# Nanobody substitutions against a PepSY-like protein

A lone phenylalanine, set in a loop, is the only aromatic residue at this site, which otherwise consists largely of β-strands. The target is a beta-lactamase-inhibitor-like, PepSY-like protein from Bacteroidota, and the binder is a nanobody.

Target sequence: MKKIFLGLLAATVLWSCNFLNKGYQDSESFKELKEELIKKFGKDAYYTSFTIANDKNATIVSVTETDNPSSLKMAEWMKLNGVWKQNADVTLEVSEGSKAEDFMFQLDKTMNMELLGKLVDEAKQKVISEKNIKEVNVKMVSFSAPDDGDFSHAQYYIIIEPKQGGTDFKFSYNLDGTLAKFDY

Starting nanobody: QVQLVESGGGSVQAGGSLRLSCAASGNKGYKFLMGWFRQAPGKEREGVAALLVSDEEPYYADSVKGRFTVSLDNAKNTVYLQMNSLKPEDTALYYCAAFVVLRGSKRSLLSFKIYWGQGTQVTVSA

The predicted pose of the binder on its target:
């Protein structure tokens, strides 16, 4: 009885939320997202990609993760309006003799979610102040494992868009948080 | 790009039924969620019903649960909304949406975009 009631309540509550909300617009929300990822996938999960995408009316978080790197079996997950669903199964291809882990990242070991949140705040402020734009939104944030397994050149990507429309502002940051590229 | 074309709107009396169709065309990325949104005059656009393409798991707004059914014909790239027991409050412009994941030039970089149809009017008279 408890399991049935909890399942029904959980489904009802999750669906009653408006799934057309923008999210992950500041460093505080990235700290919360980190805790959510740890709760959902475990603190030792391995990933090949992490993406936040905001469109006019929706926010999606996408990750590709595994608990067992040597299996080469990964899952692509999407979060929309508070709900995680597996979108696809993914098989990772690695060169013979390579360790799958070398082509993956872990939270707080390689990809620093809290630093990424701070970089989002910095990127927004740079656009507001330097381009004299009143309000901006985070359009996309991503981090992906390099195809060659060389994380020394891995970068955080952030796209900032003006709320009123106009050009996208694209930022690439090195793992240490230094700005590598700013395009618009 | 992806184009979405809605059809099946019209006028009906309260208690009636309508079936909306949304045909998707174009070949860009893959659609992971498709669904229906509506906007009544003077109101914000709201979600009505949607489903994940991978397992066809449906999601419904509370206001339509039990009355509306969303479904997918993958072979035709078409999503449907069966609307039963219609109420005057259901009067709105109904939009189809497709949530599409686009892979970039590198396999580890994903892009995401929402495509919208032009809308089809549903009017429910008392």

Every structure and binding effect here is computed, not measured. Numbering runs sequentially along each chain, and substitutions are always in the nanobody. Each variant is compared with the reference, meaning the best design so far.

## 1. S108L and L109E

Both positions are in CDR3, and their contacts are unknown because the starting design has no reliable pose. When you put S108L and L109E into the binder, predicted affinity falls. The variant has no reliable pose either, so contacts cannot explain this.

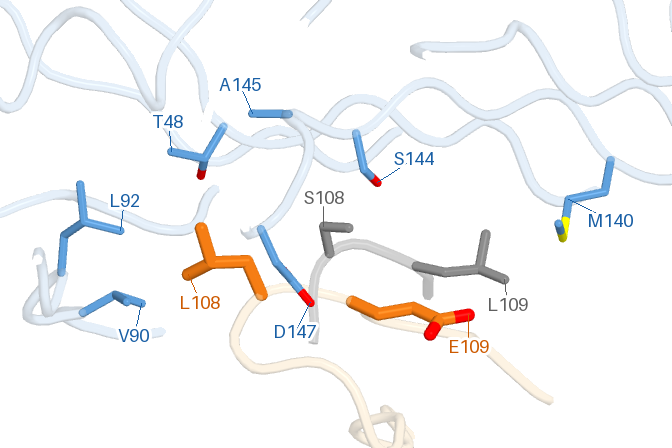
S108L and L109E near target T48, M140, S144 and D147, with old side chains gray, new ones orange and target residues blue. Dashes in these pictures mark polar contacts in a single prediction; the text follows the consensus of the predictions, so the two can differ.

## 2. L52D and F112R

These substitutions replace hydrophobic residues with charges in CDR2 and CDR3, again with no known contacts. If they are made, binding is likely to be poorer. The pose stays uncertain. Losing hydrophobic surface may matter, but neither change is isolated.

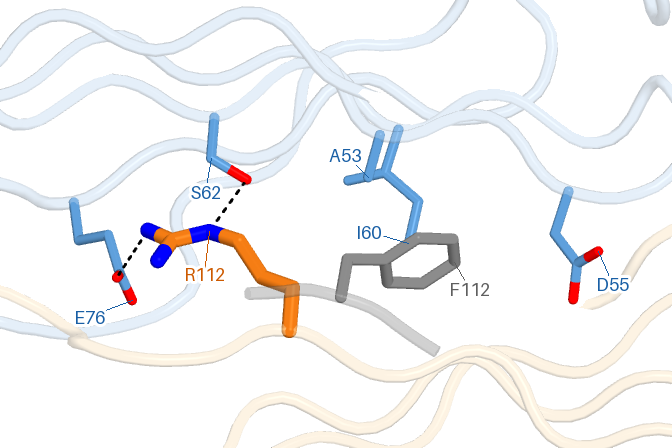
F112R with target A53, D55, I60, S62 and E76.

## 3. L52Q

Here the same CDR2 leucine, its partners still unknown, becomes a neutral amide. The variant's predicted affinity is about maintained. No convincing pose emerges, so this says little about what the position prefers.

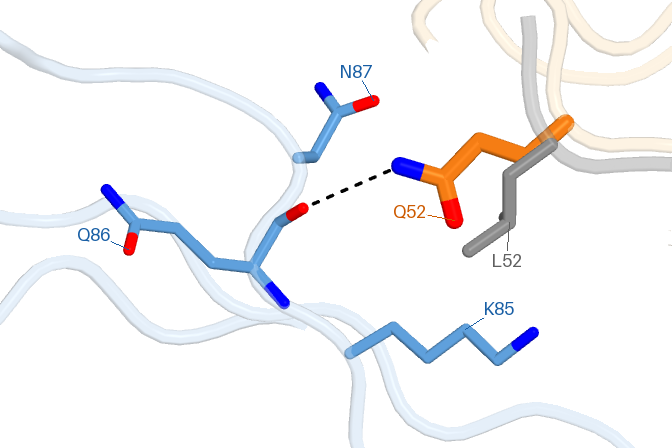
L52Q with target K85, Q86 and N87.

## 4. R107G and L110V

Both substitutions shrink CDR3 side chains that have no assignable contacts. When you put them in, predicted affinity rises, and this variant becomes the reference.

A pose now appears, with G107 grazing target S49 and V110 grazing target M140. Such faint contacts hardly explain the gain, though a less bulky, more flexible loop might settle more easily.

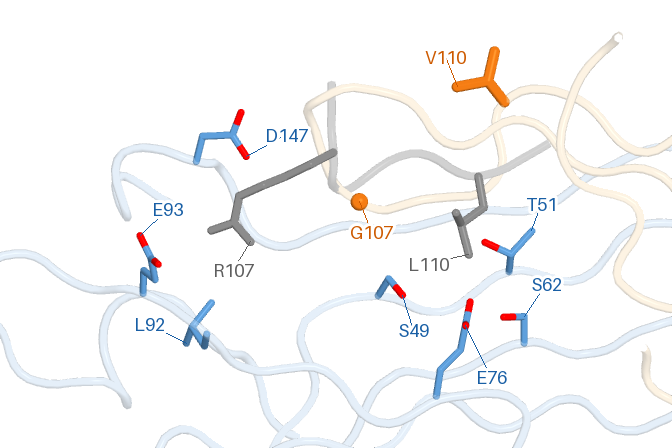
R107G and L110V with target S49, T51, S62, E76 and D147.

## 5. S54G

In CDR2, S54 hydrogen-bonds to the backbone of target N87. If S54G is made, binding is likely to be much poorer. The pose becomes unreliable. Glycine has no hydroxyl and loosens the loop, so the serine plausibly acts as an anchor.

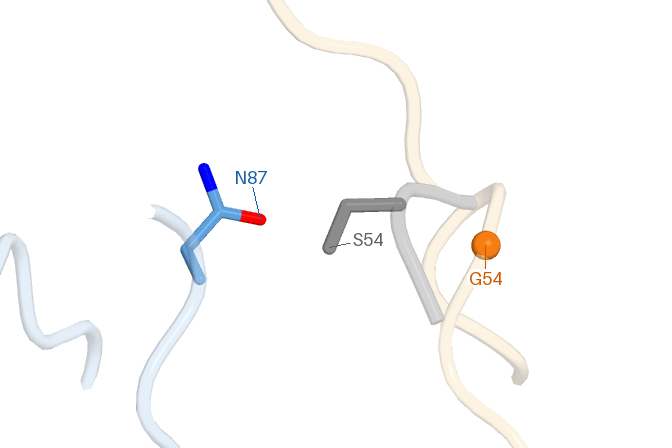
S54G laid onto the earlier design's pose, beside target N87.

## 6. D55N and L109F

The binder's D55, in CDR2, only brushes target Q86, while L109 rests against target T51. The double variant's predicted affinity increases greatly, making it the new reference.

N55 hydrogen-bonds to the backbone of target Q86. F109 makes a backbone hydrogen bond to target T51 and packs against T51, A53, S62, M78 and M140. Binder Y59 and K106 also gain hydrogen bonds, to target M78 and S49 respectively. An amide can donate a hydrogen bond where aspartate cannot, and a ring covers more of the sheet than leucine, so both substitutions may contribute.

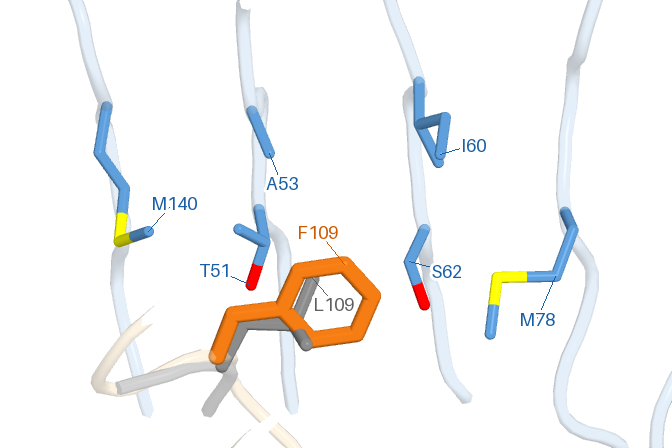
L109F with target T51, A53, I60, S62, M78 and M140.

## 7. L33F

L33, in CDR1, leans on target L80. When you put L33F into the binder, predicted affinity holds, and the reference stays.

The ring reaches target I60 and M78 as well, but binder K106 loses its hydrogen bond to target S49 and its salt bridge with D147. The gains and losses may cancel.

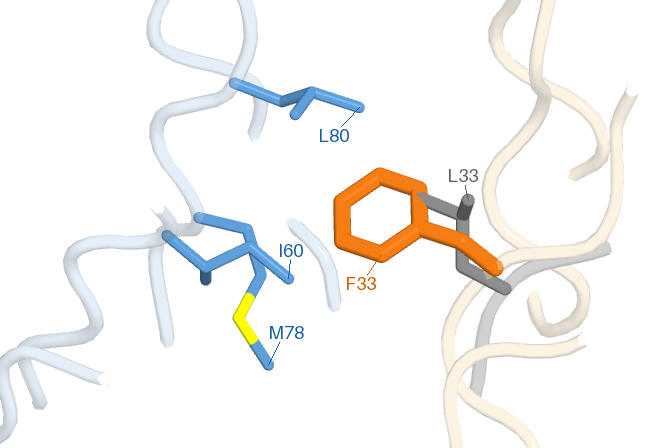
L33F with target I60, M78 and L80.

## 8. N55D and F112H

Binder N55 bonds to the backbone of target Q86, and F112 sits against target A53, N54 and I60. If N55D and F112H are made, binding is likely to be much poorer.

No dependable pose remains. The pair removes a hydrogen-bond donor and makes a hydrophobic ring polar, and either could be responsible.

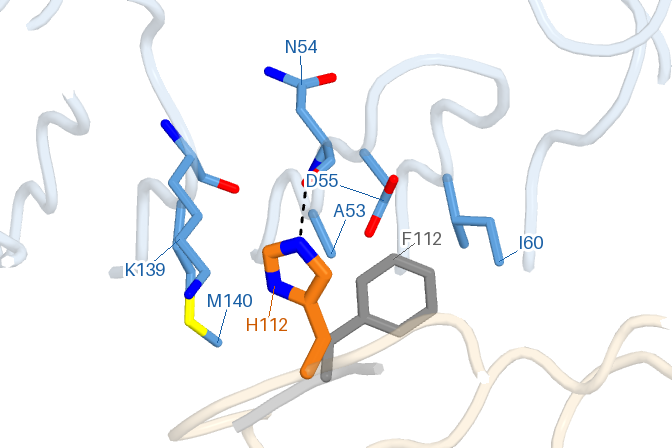
F112H with target A53, N54, D55, I60, K139 and M140.

## 9. F109I

F109 spans target T51, A53, S62, M78 and M140. The F109I variant's predicted affinity decreases.

Isoleucine keeps only the packing on T51 and M140. The backbone hydrogen bond to T51 goes, as does the one from binder K106 to target S49. Hydrophobicity alone seems insufficient here, and the ring's reach probably matters.

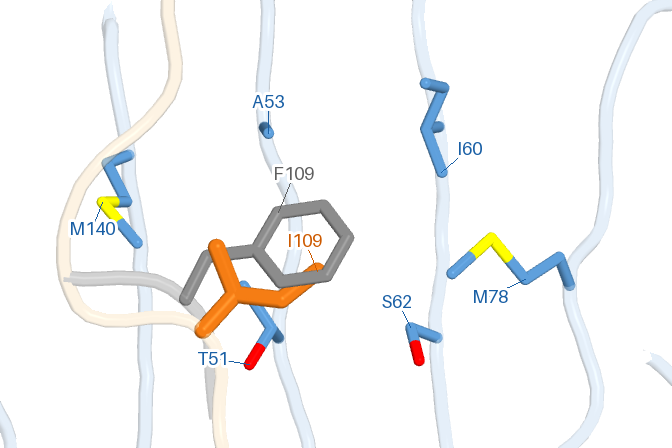
F109I with target T51, A53, I60, S62, M78 and M140.

## 10. S108V

S108 hydrogen-bonds to target S144 and the backbone of F143. When you put S108V in, predicted affinity is essentially unchanged, so the reference stays.

Valine lies against target S49, S142 and S144, while binder F109 picks up target I60. Packing apparently makes up for the lost hydrogen bonds.

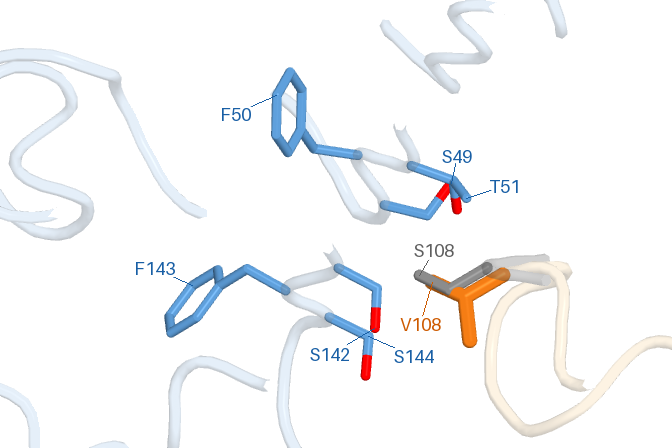
S108V with target S49, T51, S142, F143 and S144.

## 11. S54L and P58W

In CDR2, S54 bonds to both the backbone and side chain of target N87, and P58 makes a backbone hydrogen bond to target K85. If S54L and P58W are made, binding is likely to be far poorer.

Neither new residue holds a steady contact, and the pose shifts. CDR3 gains contacts with target D55 and I60, but the binder loses contacts with L80, N57 and Q86. The bulky pair probably dislodges CDR2.

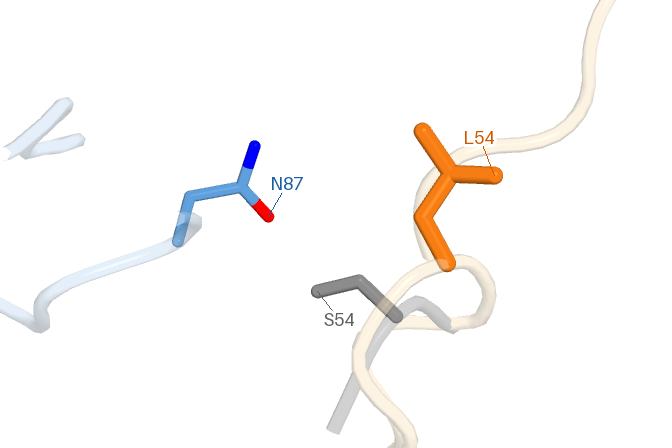
S54L beside target N87.

## 12. S111D

S111, in CDR3, makes only glancing contact with target M140. The S111D variant's predicted affinity increases, and it takes over as the reference.

The aspartate forms a salt bridge with target K139, despite the like charge of D168 nearby. Framework E46 gains a hydrogen bond to target N18, while a few CDR3 contacts lapse. The salt bridge may help, but so may this wider adjustment.

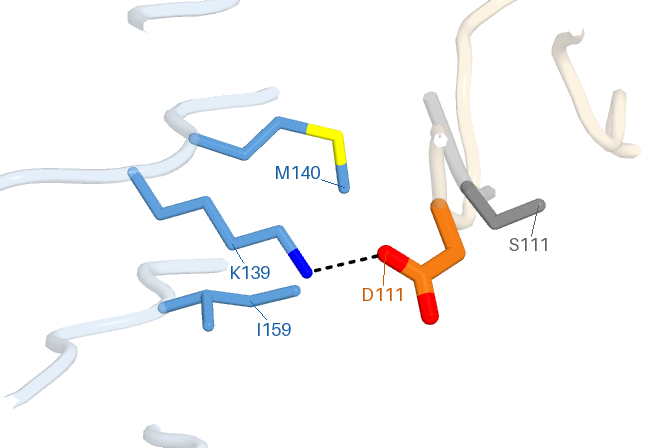
S111D with target K139, M140 and I159.

## 13. F99I and F112H

In CDR3, F99 covers target A58 and I60, and F112 now contacts target A53 and K139. When you put F99I and F112H in, predicted affinity falls.

I99 scarcely reaches I60. H112 keeps the old partners, adding target M140 and a hydrogen bond to the N54 backbone, while binder K106 loses its salt bridge with target D147. Lost packing at position 99 is a plausible cause, though not an isolated one.

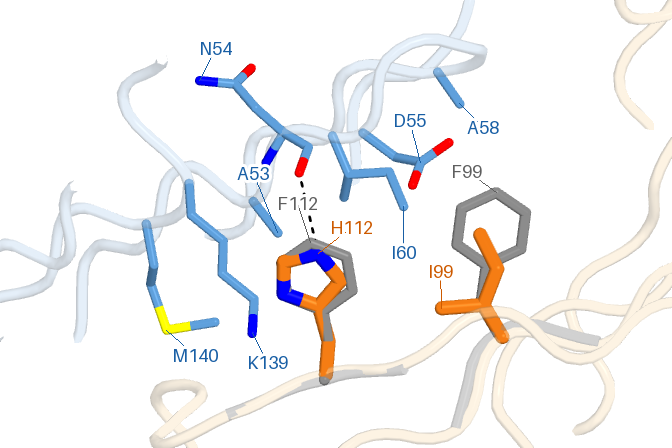
F99I and F112H with target A53, N54, A58, I60, K139 and M140.

## 14. L33F and S54V

L33 touches target M78 and L80, and S54 hydrogen-bonds to target N87. If L33F and S54V are made, binding is likely to be much poorer.

F33 contacts target I60 and L80, but V54 hardly meets N87. Binder Y30 gains a bond to N87, while packing on target F19 and M78 is reduced and the salt bridge from binder R103 to target E76 goes. Since L33F alone is neutral in an earlier reference, suspicion falls on losing the serine hydroxyl.

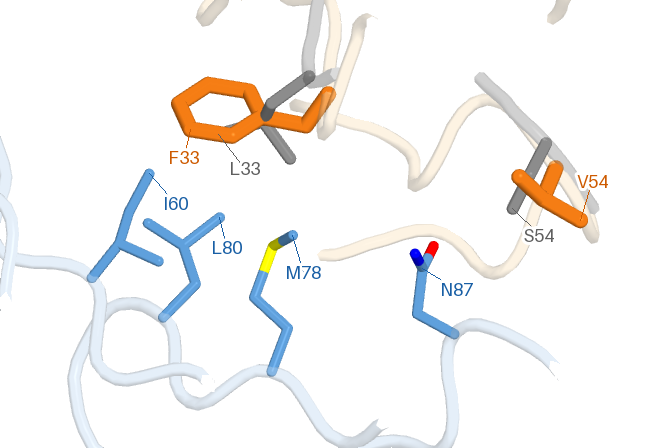
L33F and S54V with target I60, M78, L80 and N87.

## 15. S108R and D111G

S108 hydrogen-bonds to target S144, and D111 pairs with target K139 close to D168. This variant's predicted affinity increases, so it becomes the reference.

R108 runs along target S49 and S144, bonds to the A145 backbone and forms a salt bridge with D147. G111 just brushes target A53, giving up both the attraction and the repulsion. Binder F109 gains target I60 and M78, although other contacts with M78 fade. The arginine's new interactions may drive the gain, but glycine could also relax the loop.

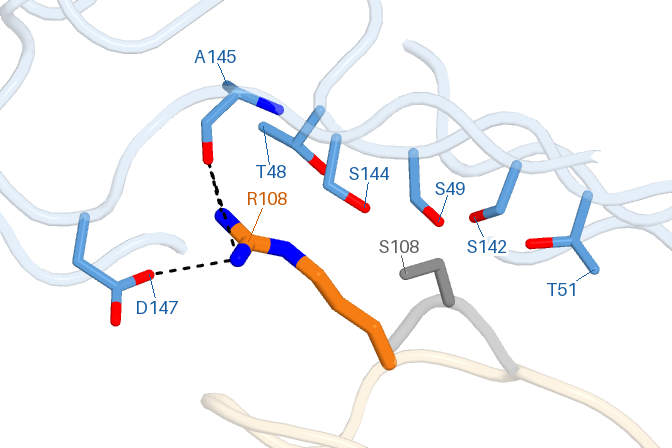
S108R with target T48, S49, S144, A145 and D147.

## What the predictions favor at this site

The best design overall is variant 15, which carries D55N, R107G, S108R, L109F, L110V and S111G. It has a confidently modelled interface and is predicted to bind far better than the start.

Final nanobody: QVQLVESGGGSVQAGGSLRLSCAASGNKGYKFLMGWFRQAPGKEREGVAALLVSNEEPYYADSVKGRFTVSLDNAKNTVYLQMNSLKPEDTALYYCAAFVVLRGSKGRFVGFKIYWGQGTQVTVSA

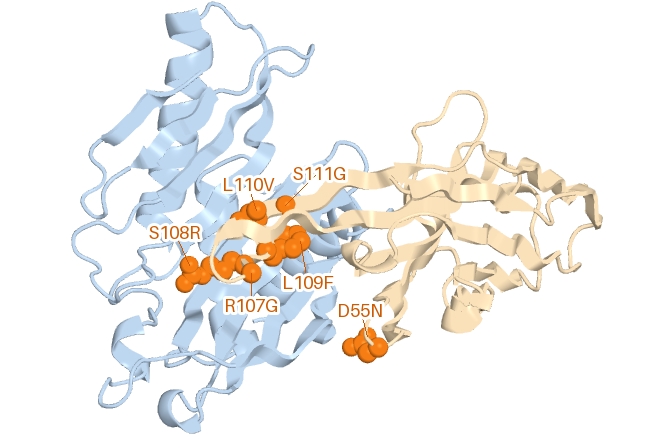
The whole final complex, with the target pale blue, the binder pale orange and side chains that differ from the start as orange spheres.

The predictions favor aromatic cover over the target's sheet. Binder F109 lies across target T51, A53, I60, S62 and M78, with binder F32, F99 and F112 also converging on I60. Target F19 is met by binder F37, A50 and Y59, though those positions are untested.

Along target K85, Q86 and N87, the preference is for compact hydrogen-bonding side chains, with serine at binder position 54 and asparagine at 55. Complementary charges complete the modelled interface: binder R108 with target D147, R103 with E76, and E57 with K85. The best design keeps small residues at binder positions 107, 110 and 111, and needs no salt bridge to target K139.

Above all, avoid replacing binder S54, since every variant that does so has much weaker predicted binding. The predictions also argue against isoleucine at 109 and, less directly, against giving up the phenylalanines at 99 and 112.